The target is a PepSY domain-containing protein from Cyanophyceae.

Target sequence: MSNPSSPTSATSAPEVGTPVDRLSDFVGARAGQAENAIQERGYRFVKADNSSGDAVYSYWQEIDTQYCVVIRTAEGRYDSIIYNGAAGNCQP

Starting antibody Fv, with heavy (HC) and light (LC) chains each numbered sequentially: VH: EVKLVESGGDLVKPGGSLKLSCAASGFTVSDYDMSWVRQTPDKRLEWVATIYRGGGRTYYPDSVKGRFTISRDNAKNTLYLQIDSLKSEDTAIYFCARSNLNKGMEYWGQGTSVTVSS VL: DIVMTQSPATLSVTPGDRVSLSCRASQTIIAFLHWYQQKSHESPRLLIKFASTLMSGIPSRFSGSGSGSDFTLSINSVEPEDVGVYYCQNDYRFPYTFGGGTKLEIK

A model of the two together, with the target as the first chain:
């Protein structure tokens, strides 16, 4: 249980770029094969952004905290999984 | 111990060609994204090529596209950079680098020097 | 291409000073930004990945902050061994552009 609902000073989102420890074992995994497992760990897909040209950036909401998570996929693998701030950052 | 050793740098004339090598030890070269980065005499760093792990898709900046070719020989555990149609602007120290799944270049070789002059 | 702009070009300091080095990207790169240190006659060394994650073996006096397009590398008490050139690098998309560097030197 990483984030209780009670409002304490420790409830602020992790700094943008912080690795998401709960998903660290998926770094390097083939994309699409782990999607159900990520959802089962309490993450909801929001959207994907293909505009960078050489990678896909998918945005996921951490359900228990509402924090935004960005997963970068390059060459068919998740190559980074980092926090991207509060929930609003998943809706750029 | 991860180790990268570049070789093949030389003094060459404009229009010439050169093949750089990067011998890797302590890891399998095809399991990682491998890159070449050059440092020009003014100390600026410029990425010039990447070959992705596994299937080996390659990427280049426009400044070298069509002239540079990154490749690897998995049996020799060696990364290569073929540099053709050399220009004076290509004068630099060329480093090979290993990036892991996140794109930071965690390991660098010592570099090999390429000088293009008439 | 994403242009990475570093300032100042040179920073002259006294040991023990707290310093900050600036890196600005020409567009948002989220936190896909890495910092490198290059000492004289050495290869670059990765200090910080993803704007703020300190690499193993790097002294804790180094830290990174920022996201989007504005990033800062901080050294909270400069030591003489920190002399060198510091580069930021875009890792958001090809080409993986570097900033022009900030040279840190001791007065």
């Amino acid at each position: 249980m990483s984030n209780p609902s009670s409002p304490t000073s420790a409830t602020s989102a992790p700094e943008v770029g912080t690795p998401v420890d709960r998903l660290s074992d998926f770094v390097g995994a083939r994309a699409g094969q782990a999607e159900n497992a990520i959802q089962e760990r309490g993450y909801r897909f929001v959207k994907a952004d293909n505009s960078s040209g050489d990678a896909v950036y998918s945005y996921w909401q951490e359900i228990d905290t509402q924090y935004c998570v960005v997963i970068r996929t390059a060459e068919g693998r998740y190559d980074s999984i980092i926090y991207n701030g509060a929930a609003g950052n998943c809706q750029p | 111990e991860v180790k990268l050793v570049e070789s093949g740098g030389d003094l060459v004339k404009p229009g010439g060609s050169l093949k750089l090598s990067c011998a890797a030890s302590g890891f399998t070269v095809s399991d990682y994204d491998m890159s070449w980065v050059r440092q020009t005499p003014d100390k600026r760093l410029e990425w010039v090529a990447t070959i992705y792990r596994g299937g080996g898709r390659t990427y280049y900046p426009d400044s070298v596209k069509g002239r540079f070719t990154i490749s690897r020989d998995n049996a020799k555990n060696t990364l290569y950079l073929q540099i053709d149609s050399l220009k004076s602007e290509d004068t630099a120290i060329y480093f090979c680098a290993r990036s892991n799944l996140n794109k930071g270049m965690e390991y660098w070789g010592q570099g090999t020097s390429v000088t293009v002059s008439s | 291409d994403i242009v990475m702009t570093q300032s100042p070009a040179t920073l002259s300091v006294t040991p023990g000073d707290r310093v900050s080095l600036s890196c600005r990207a020409s567009q948002t790169i989220i936190a896909f930004l890495h910092w490198y240190q290059q000492k004289s006659h050495e290869s670059p060394r990765l200090l910080i990945k993803f704007a703020s994650t300190l690499m193993s073996g790097i002294p804790s006096r180094f830290s990174g902050s920022g996201s989007g397009s504005d990033f800062t590398l901080s050294i909270n008490s400069v030591e003489p061994e920190d002399v060198g050139v510091y580069y930021c690098q875009n890792d958001y998309r090809f080409p993986y552009t570097f900033g022009g560097g900030t040279k840190l030197e001791i007065k």

All structures and binding changes described here are computed predictions, not measurements.

Design 1 is LC p.Phe32Trp + p.Ser52Asp + p.Tyr92Trp + p.Arg93Leu. In the starting baseline, LC Phe32 in CDR-L1 rests on the target's strand residues Tyr57, Val70, Arg72 and Ile82, while LC Ser52, Tyr92 and Arg93 touch target Glu15, Tyr57 and Ser52, respectively. Swap these in and the predicted binding ends up far weaker. No reliable pose emerges, although the tryptophans may crowd the strands and the aspartate may repel target Glu15.

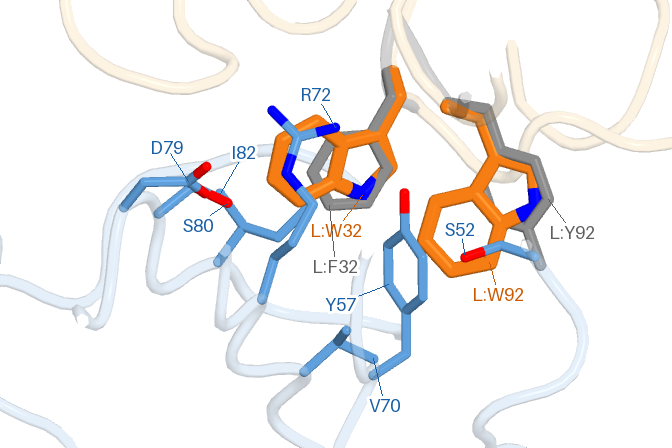
LC p.Phe32Trp + p.Tyr92Trp overlaid on the baseline pose near target Tyr57 and Arg72, with old side chains gray, new ones orange and target residues blue. Each close-up shows one of several predicted models, with close polar atoms joined by dashes; some don't hold up in repeat predictions, and the text doesn't count them.

Design 2, LC p.Ala31Tyr + p.Phe32Tyr, enlarges the alanine against target Val16 and adds a hydroxyl to the ring lying on the strands. Relative to the baseline, it is predicted to bind far worse. The complex cannot be placed with confidence. Either added bulk or a buried polar group could be responsible.

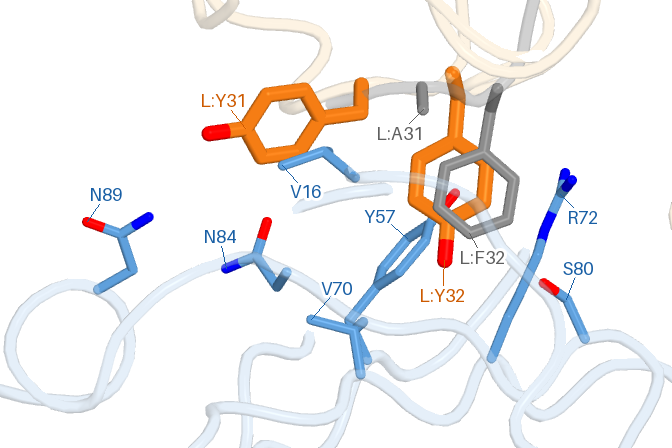
LC p.Ala31Tyr + p.Phe32Tyr with target Val16, Tyr57 and Val70.

Design 3 is HC p.Tyr52Arg + p.Arg57Asn in CDR-H2. Both original residues touch target Glu75, the arginine through a salt bridge. The pair is predicted to be roughly neutral for binding and is not kept. HC Arg52 takes over the salt bridge and HC Asn57 hydrogen-bonds to the same glutamate, while HC Leu101 loses target Val27. Moving the charge seems an even trade.

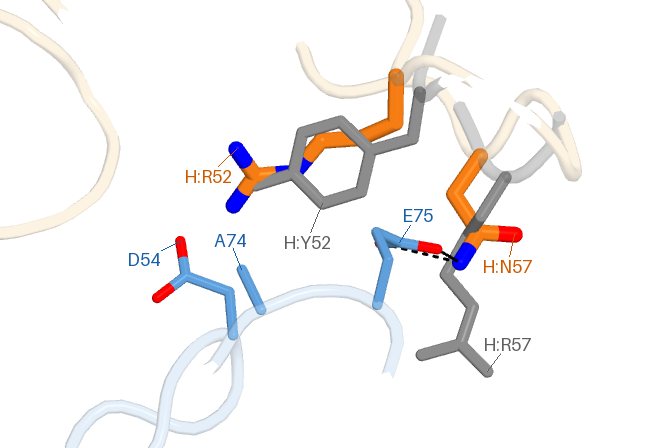
HC p.Tyr52Arg + p.Arg57Asn beside target Glu75.

Design 4 combines HC p.Arg53Glu + p.Leu101Asn with LC p.Ser52His + p.Tyr92Val. HC Arg53 has no lasting contact, HC Leu101 in CDR-H3 covers target Val27, Gly28 and Asp79, and the LC residues meet target Glu15 and Tyr57. With these swaps, the binder is predicted to end up much weaker.

HC Glu53 nevertheless forms a salt bridge with target Arg77, and LC His52 hydrogen-bonds to target Thr18 and the Val16 backbone. LC Val92 still holds target Tyr57, but HC Asn101 retains only target Val27, and LC Phe32 trades target Val70 for Ser80. Lost nonpolar packing may outweigh the new polar bonds, which must compete with water.

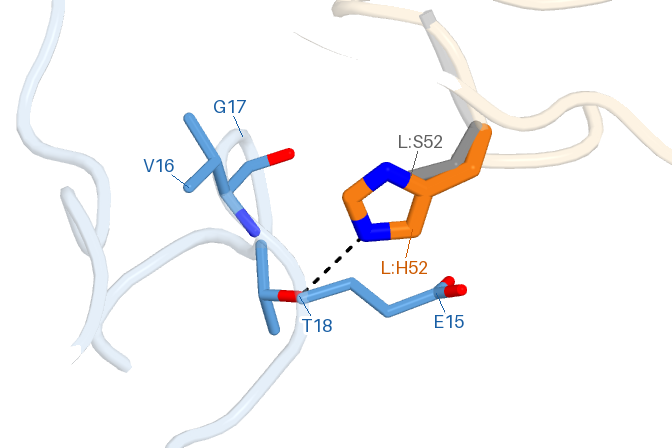
LC p.Ser52His along the target loop from Glu15 to Thr18.

Design 5 joins HC p.Tyr52Lys + p.Lys103Glu to LC p.Ala31Tyr + p.Phe50Ile. HC Tyr52 touches target Glu75, HC Lys103 has no stable partner, LC Ala31 meets target Val16, and LC Phe50 in CDR-L2 spans target Gly17, Ser80 and Ile82. This set is expected to bind far worse than the baseline. It gives no dependable pose, and the tyrosine at LC 31, shared with design 2, is only one suspect.

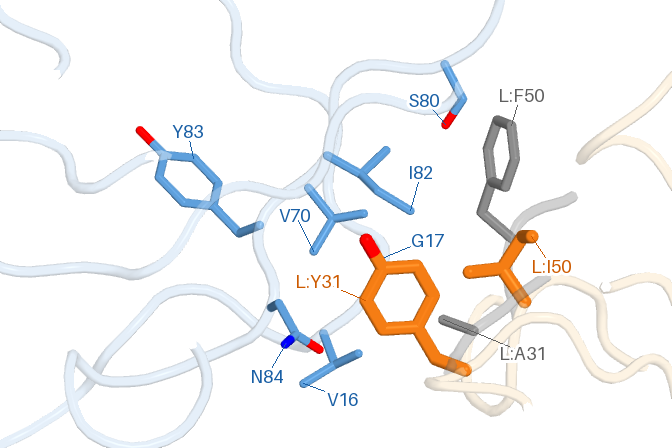
LC p.Ala31Tyr + p.Phe50Ile near target Val16, Gly17 and Ile82.

Design 6 is LC p.Ser52Thr + p.Tyr92Lys. The serine touches target Glu15, and the CDR-L3 tyrosine lies against target Tyr57 and makes a backbone hydrogen bond to it. The mutations are about neutral for computed binding, so the baseline stands. All these contacts survive, plausibly because the backbone bond needs no ring and lysine's long stem can supply packing.

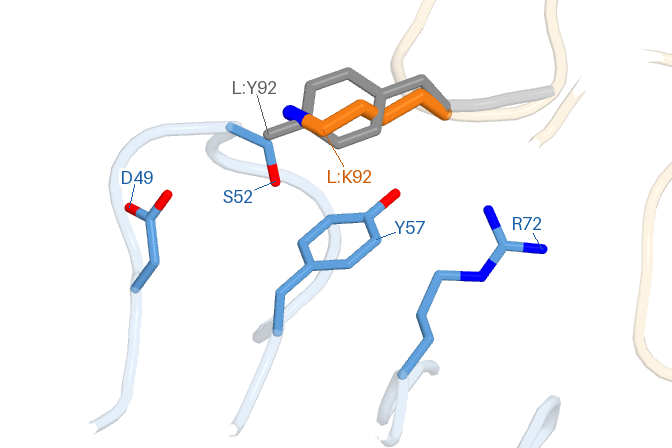
LC p.Tyr92Lys beside target Tyr57.

Design 7 carries HC p.Tyr59Asp + p.Leu101Val and LC p.Phe32Leu + p.Phe94Leu. HC Tyr59 touches target Asp54 and hydrogen-bonds to target Glu75, HC Leu101 covers the target's Val27 patch, LC Phe32 sits on the strands, and LC Phe94 grazes target Asp54. Make these changes and the expected result is a far weaker binder. Its pose is uncertain, but the aspartate may be repelled by its acidic neighbors, and the smaller side chains may leave gaps.

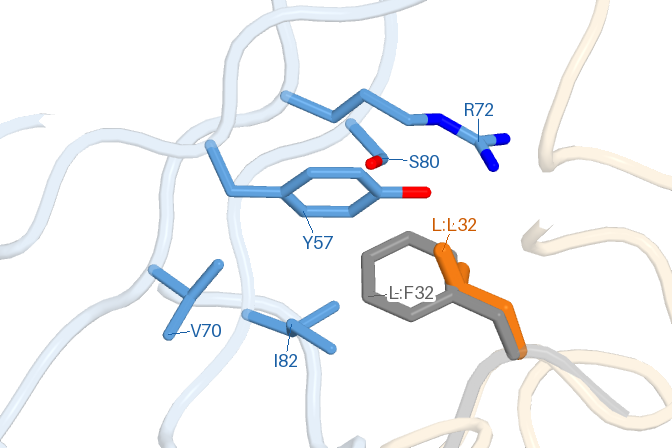
LC p.Phe32Leu overlaid on the baseline pose among target Tyr57, Val70, Arg72 and Ile82.

Design 8, HC p.Lys103Asp + LC p.Tyr92Ser, reverses an unpaired CDR-H3 charge and removes the ring against target Tyr57. Compared with the baseline, it is predicted to bind much worse. There is no trustworthy structure to inspect, but an acid may suit this carboxylate-rich site poorly, and serine offers little packing surface.

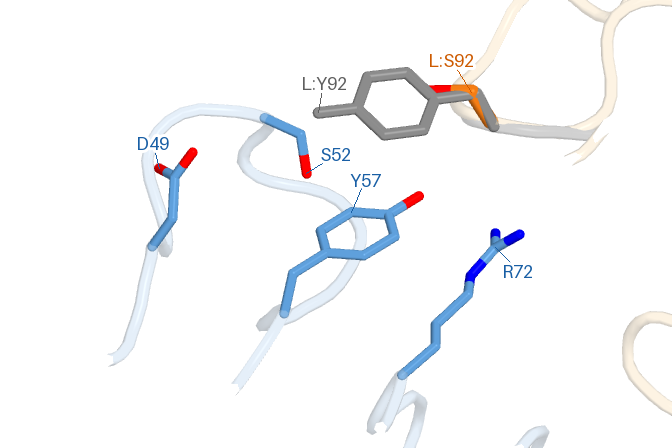
LC p.Tyr92Ser near target Tyr57 and Arg72.

Design 9, HC p.Arg57Asn + LC p.Ala31Gln, alters the salt bridge to target Glu75 and the contact with target Val16. It is predicted to be strongly unfavorable for binding, and no clear pose results. Unlike in design 3, no new arginine replaces the lost one. LC 31 may also lack room for a larger side chain.

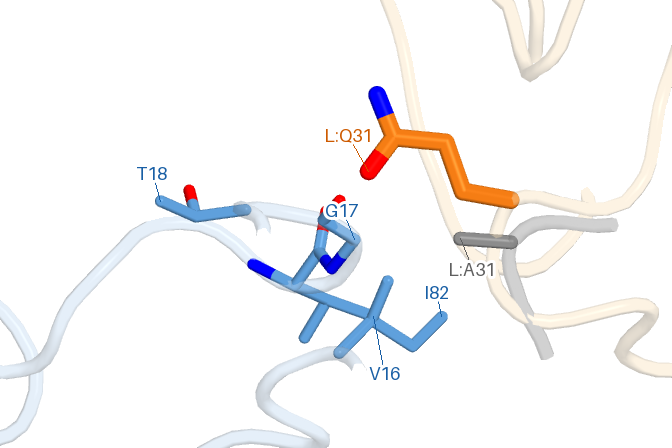
LC p.Ala31Gln with target Val16, Gly17 and Ile82.

Design 10 pairs HC p.Lys103Arg + p.Gly104Val with LC p.Tyr92Phe + p.Phe94Leu. Neither HC residue has a persistent target contact, while LC Tyr92 holds target Tyr57 and LC Phe94 skims target Asp54. Swap these in and the binder is predicted to end up stronger, making this the new baseline.

HC Arg103 forms a salt bridge with target Asp54 and lies against target Arg72 despite their like charges, as flat guanidinium groups can. LC Leu94 and HC Tyr52 also engage target Asp54, by packing and a hydrogen bond respectively. LC Phe92 keeps the tyrosine's contacts, HC Val104 finds no partner, and LC Phe50 loses target Ile82. The closer hold on target Asp54 is a plausible cause, although no mutation is isolated.

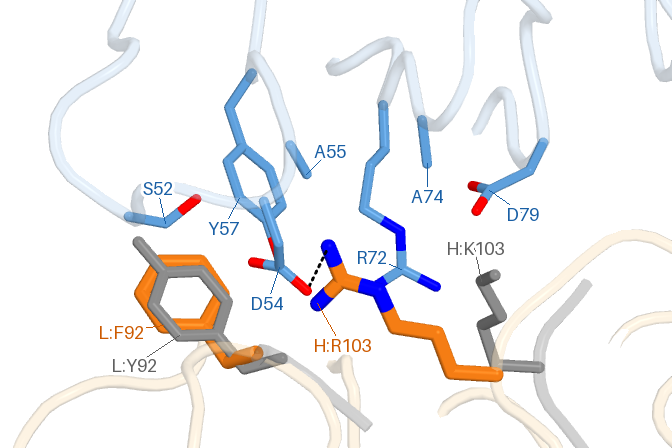
LC p.Tyr92Phe + HC p.Lys103Arg with target Asp54, Tyr57 and Arg72.

Design 11, LC p.Ser52Pro + p.Leu94Phe, replaces a serine that now only brushes target Glu15 and Val16, and reverts the leucine against target Asp54. Relative to the baseline, it is predicted to bind better, and both mutations are carried forward. LC Pro52 fits against target Glu15 and Gly17, while LC Phe94 makes only light contact. HC Arg103 gains a hydrogen bond to the backbone of target Asp54 as HC Tyr52 loses its bond to that residue. Proline may stiffen CDR-L2 against the target loop, and the leucine appears dispensable.

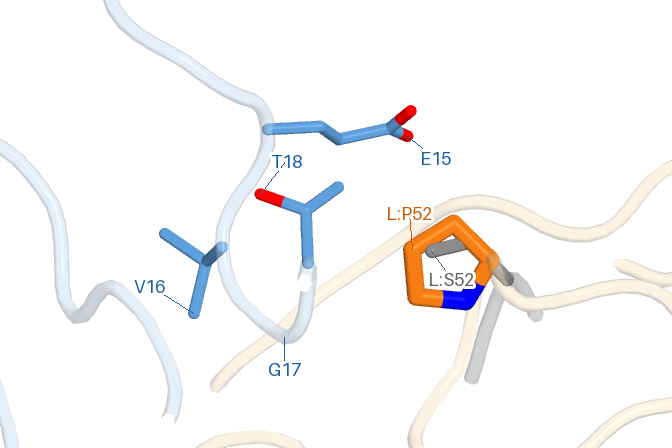
LC p.Ser52Pro beside target Glu15 and Gly17.

Design 12 is LC p.Phe32Asp + p.Pro52Met + p.Thr53Ile + p.Phe94Lys. It changes the ring on the strands, the new proline, a threonine grazing target Gly17 and Pro19, and the ring near target Asp54. The set is highly unfavorable for modelled binding. No convincing complex forms, and burying aspartate against target Val70 and Ile82 is one likely penalty.

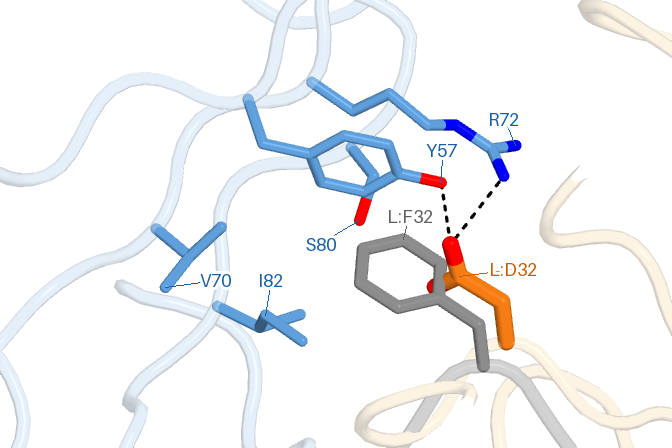
LC p.Phe32Asp among target Tyr57, Val70, Arg72 and Ile82.

Design 13 is HC p.Tyr59Trp + LC p.Phe50Leu. The tyrosine now just reaches target Asp54, and the phenylalanine rests on target Gly17 and Ser80. After the swap, the design is expected to bind much like the baseline, which is retained. HC Trp59 sits more firmly on target Asp54, whereas LC Leu50 makes only glancing contacts and HC Asn102 loses target Asp79. The gain and losses may cancel.

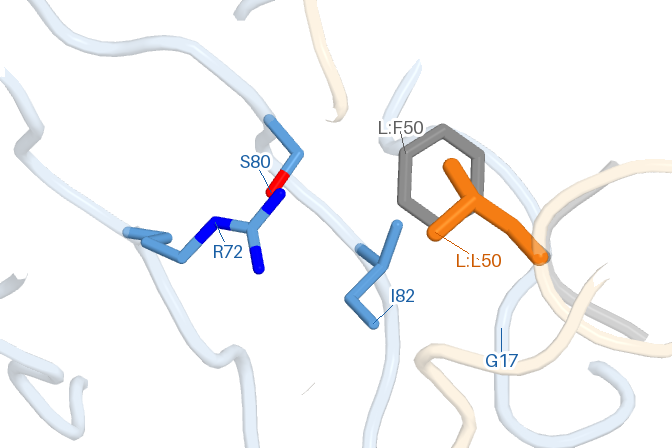
LC p.Phe50Leu with target Gly17, Ser80 and Ile82.

Design 14, HC p.Asp33Thr + p.Arg57Leu, removes a CDR-H1 acid with no regular target contact and the arginine paired with target Glu75. It is expected to bind better than the baseline and takes its place. HC Thr33 has no steady partner, and HC Leu57 only grazes target Glu75. HC Tyr52 gains target Ala74, but HC Arg53 approaches the like charge of target Arg77, and CDR-H3 loses packing on target Gly28 and hydrogen bonds to the target backbone at Asp54 and Asp79. These contacts do not readily explain the gain.

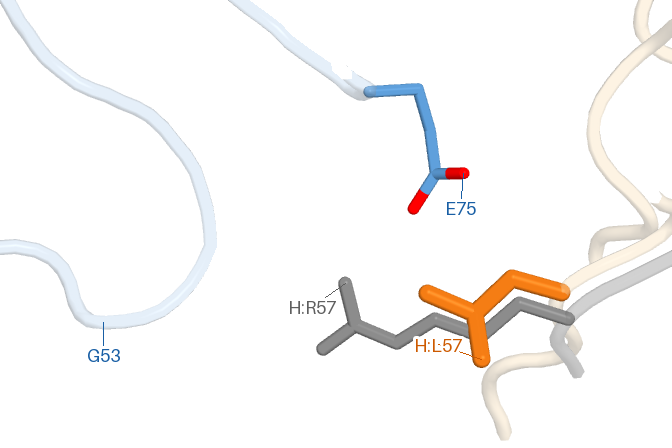
HC p.Arg57Leu near target Gly53 and Glu75.

Design 15 combines HC p.Tyr52Trp with LC p.Ile30Ser + p.Phe50Tyr + p.Phe94Leu. HC Tyr52 covers target Ala74 and Glu75, LC Ile30 skims target Val16 and the strands, and LC Phe50 meets target Gly17 and Ser80. LC Phe94 now lies against target Asp54 and makes a backbone hydrogen bond to it. The combination is computed to be very unfavorable for binding. LC Ser30 hydrogen-bonds to target Asn84, but HC Trp52 loses target Ala74, LC Tyr50 loses target Gly17, and LC Leu94 loses the backbone bond. Several small losses may add up.

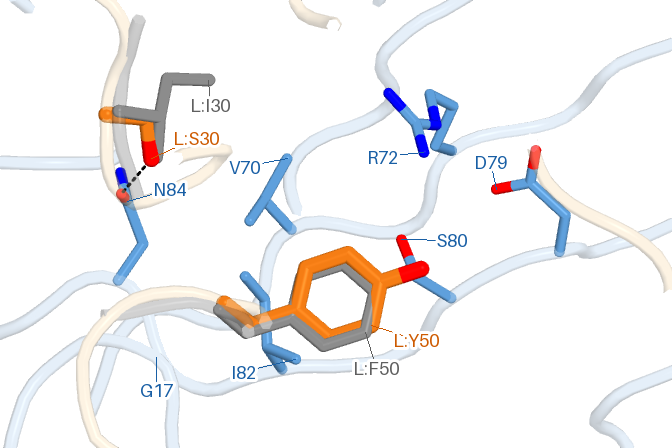
LC p.Ile30Ser + p.Phe50Tyr with target Gly17, Ser80 and Asn84.

Design 16 joins HC p.Arg103Trp to LC p.Phe50His + p.Thr53Leu + p.Phe94Tyr. HC Arg103 and LC Phe94 hold target Asp54, LC Phe50 touches target Gly17 and Ser80, and LC Thr53 brushes the target loop from Gly17 to Pro19. Swap these in and predicted binding ends up far weaker. The salt bridge disappears, and the new aromatic residues make only faint contacts. LC Leu53 gains packing on target Pro19 and LC Tyr96 hydrogen-bonds to target Asp54, apparently too little to compensate.

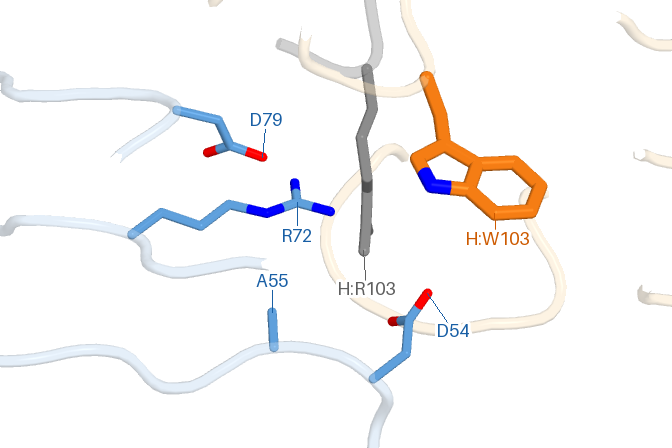
HC p.Arg103Trp near target Asp54 and Arg72.

Design 17, LC p.Phe50Met + p.Phe92Leu, replaces the ring on target Gly17 and Ser80 and the ring on target Tyr57. Relative to the baseline, it is predicted to bind worse. LC Leu92 preserves its contacts, but LC Met50 shifts to target Ile82. Among other rearrangements, HC Tyr52 loses target Ala74 and HC Asn102 loses target Asp79. A flat ring at LC 50 may bridge loop and strand better, although design 13 tolerates leucine there alongside another mutation.

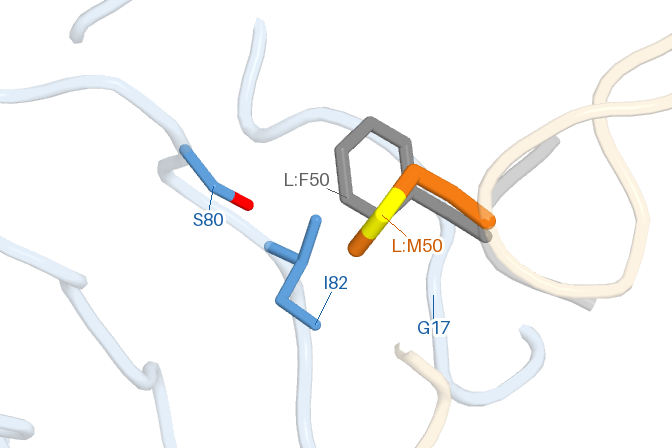
LC p.Phe50Met with target Gly17, Ser80 and Ile82.

The best overall is design 14, predicted to bind far better than the start through a confidently modelled interface. It carries HC p.Asp33Thr + p.Arg57Leu + p.Lys103Arg + p.Gly104Val and LC p.Ser52Pro + p.Tyr92Phe.

Final sequence: VH: EVKLVESGGDLVKPGGSLKLSCAASGFTVSDYTMSWVRQTPDKRLEWVATIYRGGGLTYYPDSVKGRFTISRDNAKNTLYLQIDSLKSEDTAIYFCARSNLNRVMEYWGQGTSVTVSS VL: DIVMTQSPATLSVTPGDRVSLSCRASQTIIAFLHWYQQKSHESPRLLIKFAPTLMSGIPSRFSGSGSGSDFTLSINSVEPEDVGVYYCQNDFRFPYTFGGGTKLEIK

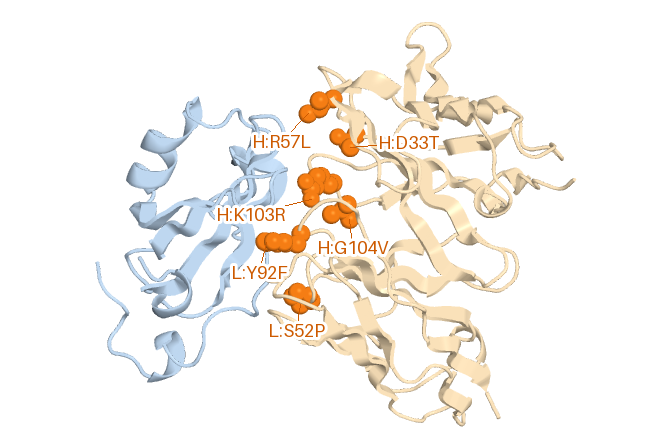
The final complex, with the target pale blue, the binder pale orange and side chains that differ from the start as orange spheres.

The predictions favor a binder that covers the target's strands with phenylalanines: LC 32 on target Tyr57, Arg72 and Ile82, LC 50 between target Gly17 and Ser80, and LC 92 on target Tyr57, where lysine also seems tolerated. They retain the salt bridge from LC Asp91 to target Arg72 and favor arginine at HC 103 opposite target Asp54, with LC Phe94 alongside. Along the target loop from Glu15 to Gly17, they prefer compact residues, alanine at LC 31 and proline at LC 52. Hydrophobic HC Leu101 covers target Val27, and packing by HC Tyr52 appears to serve at target Glu75 without a salt bridge.

The changes to avoid are replacing LC Phe32, enlarging LC Ala31 and placing acids near target Asp54, although each warning rests on designs with several mutations. New polar bonds do not reliably improve predicted binding when existing packing is lost.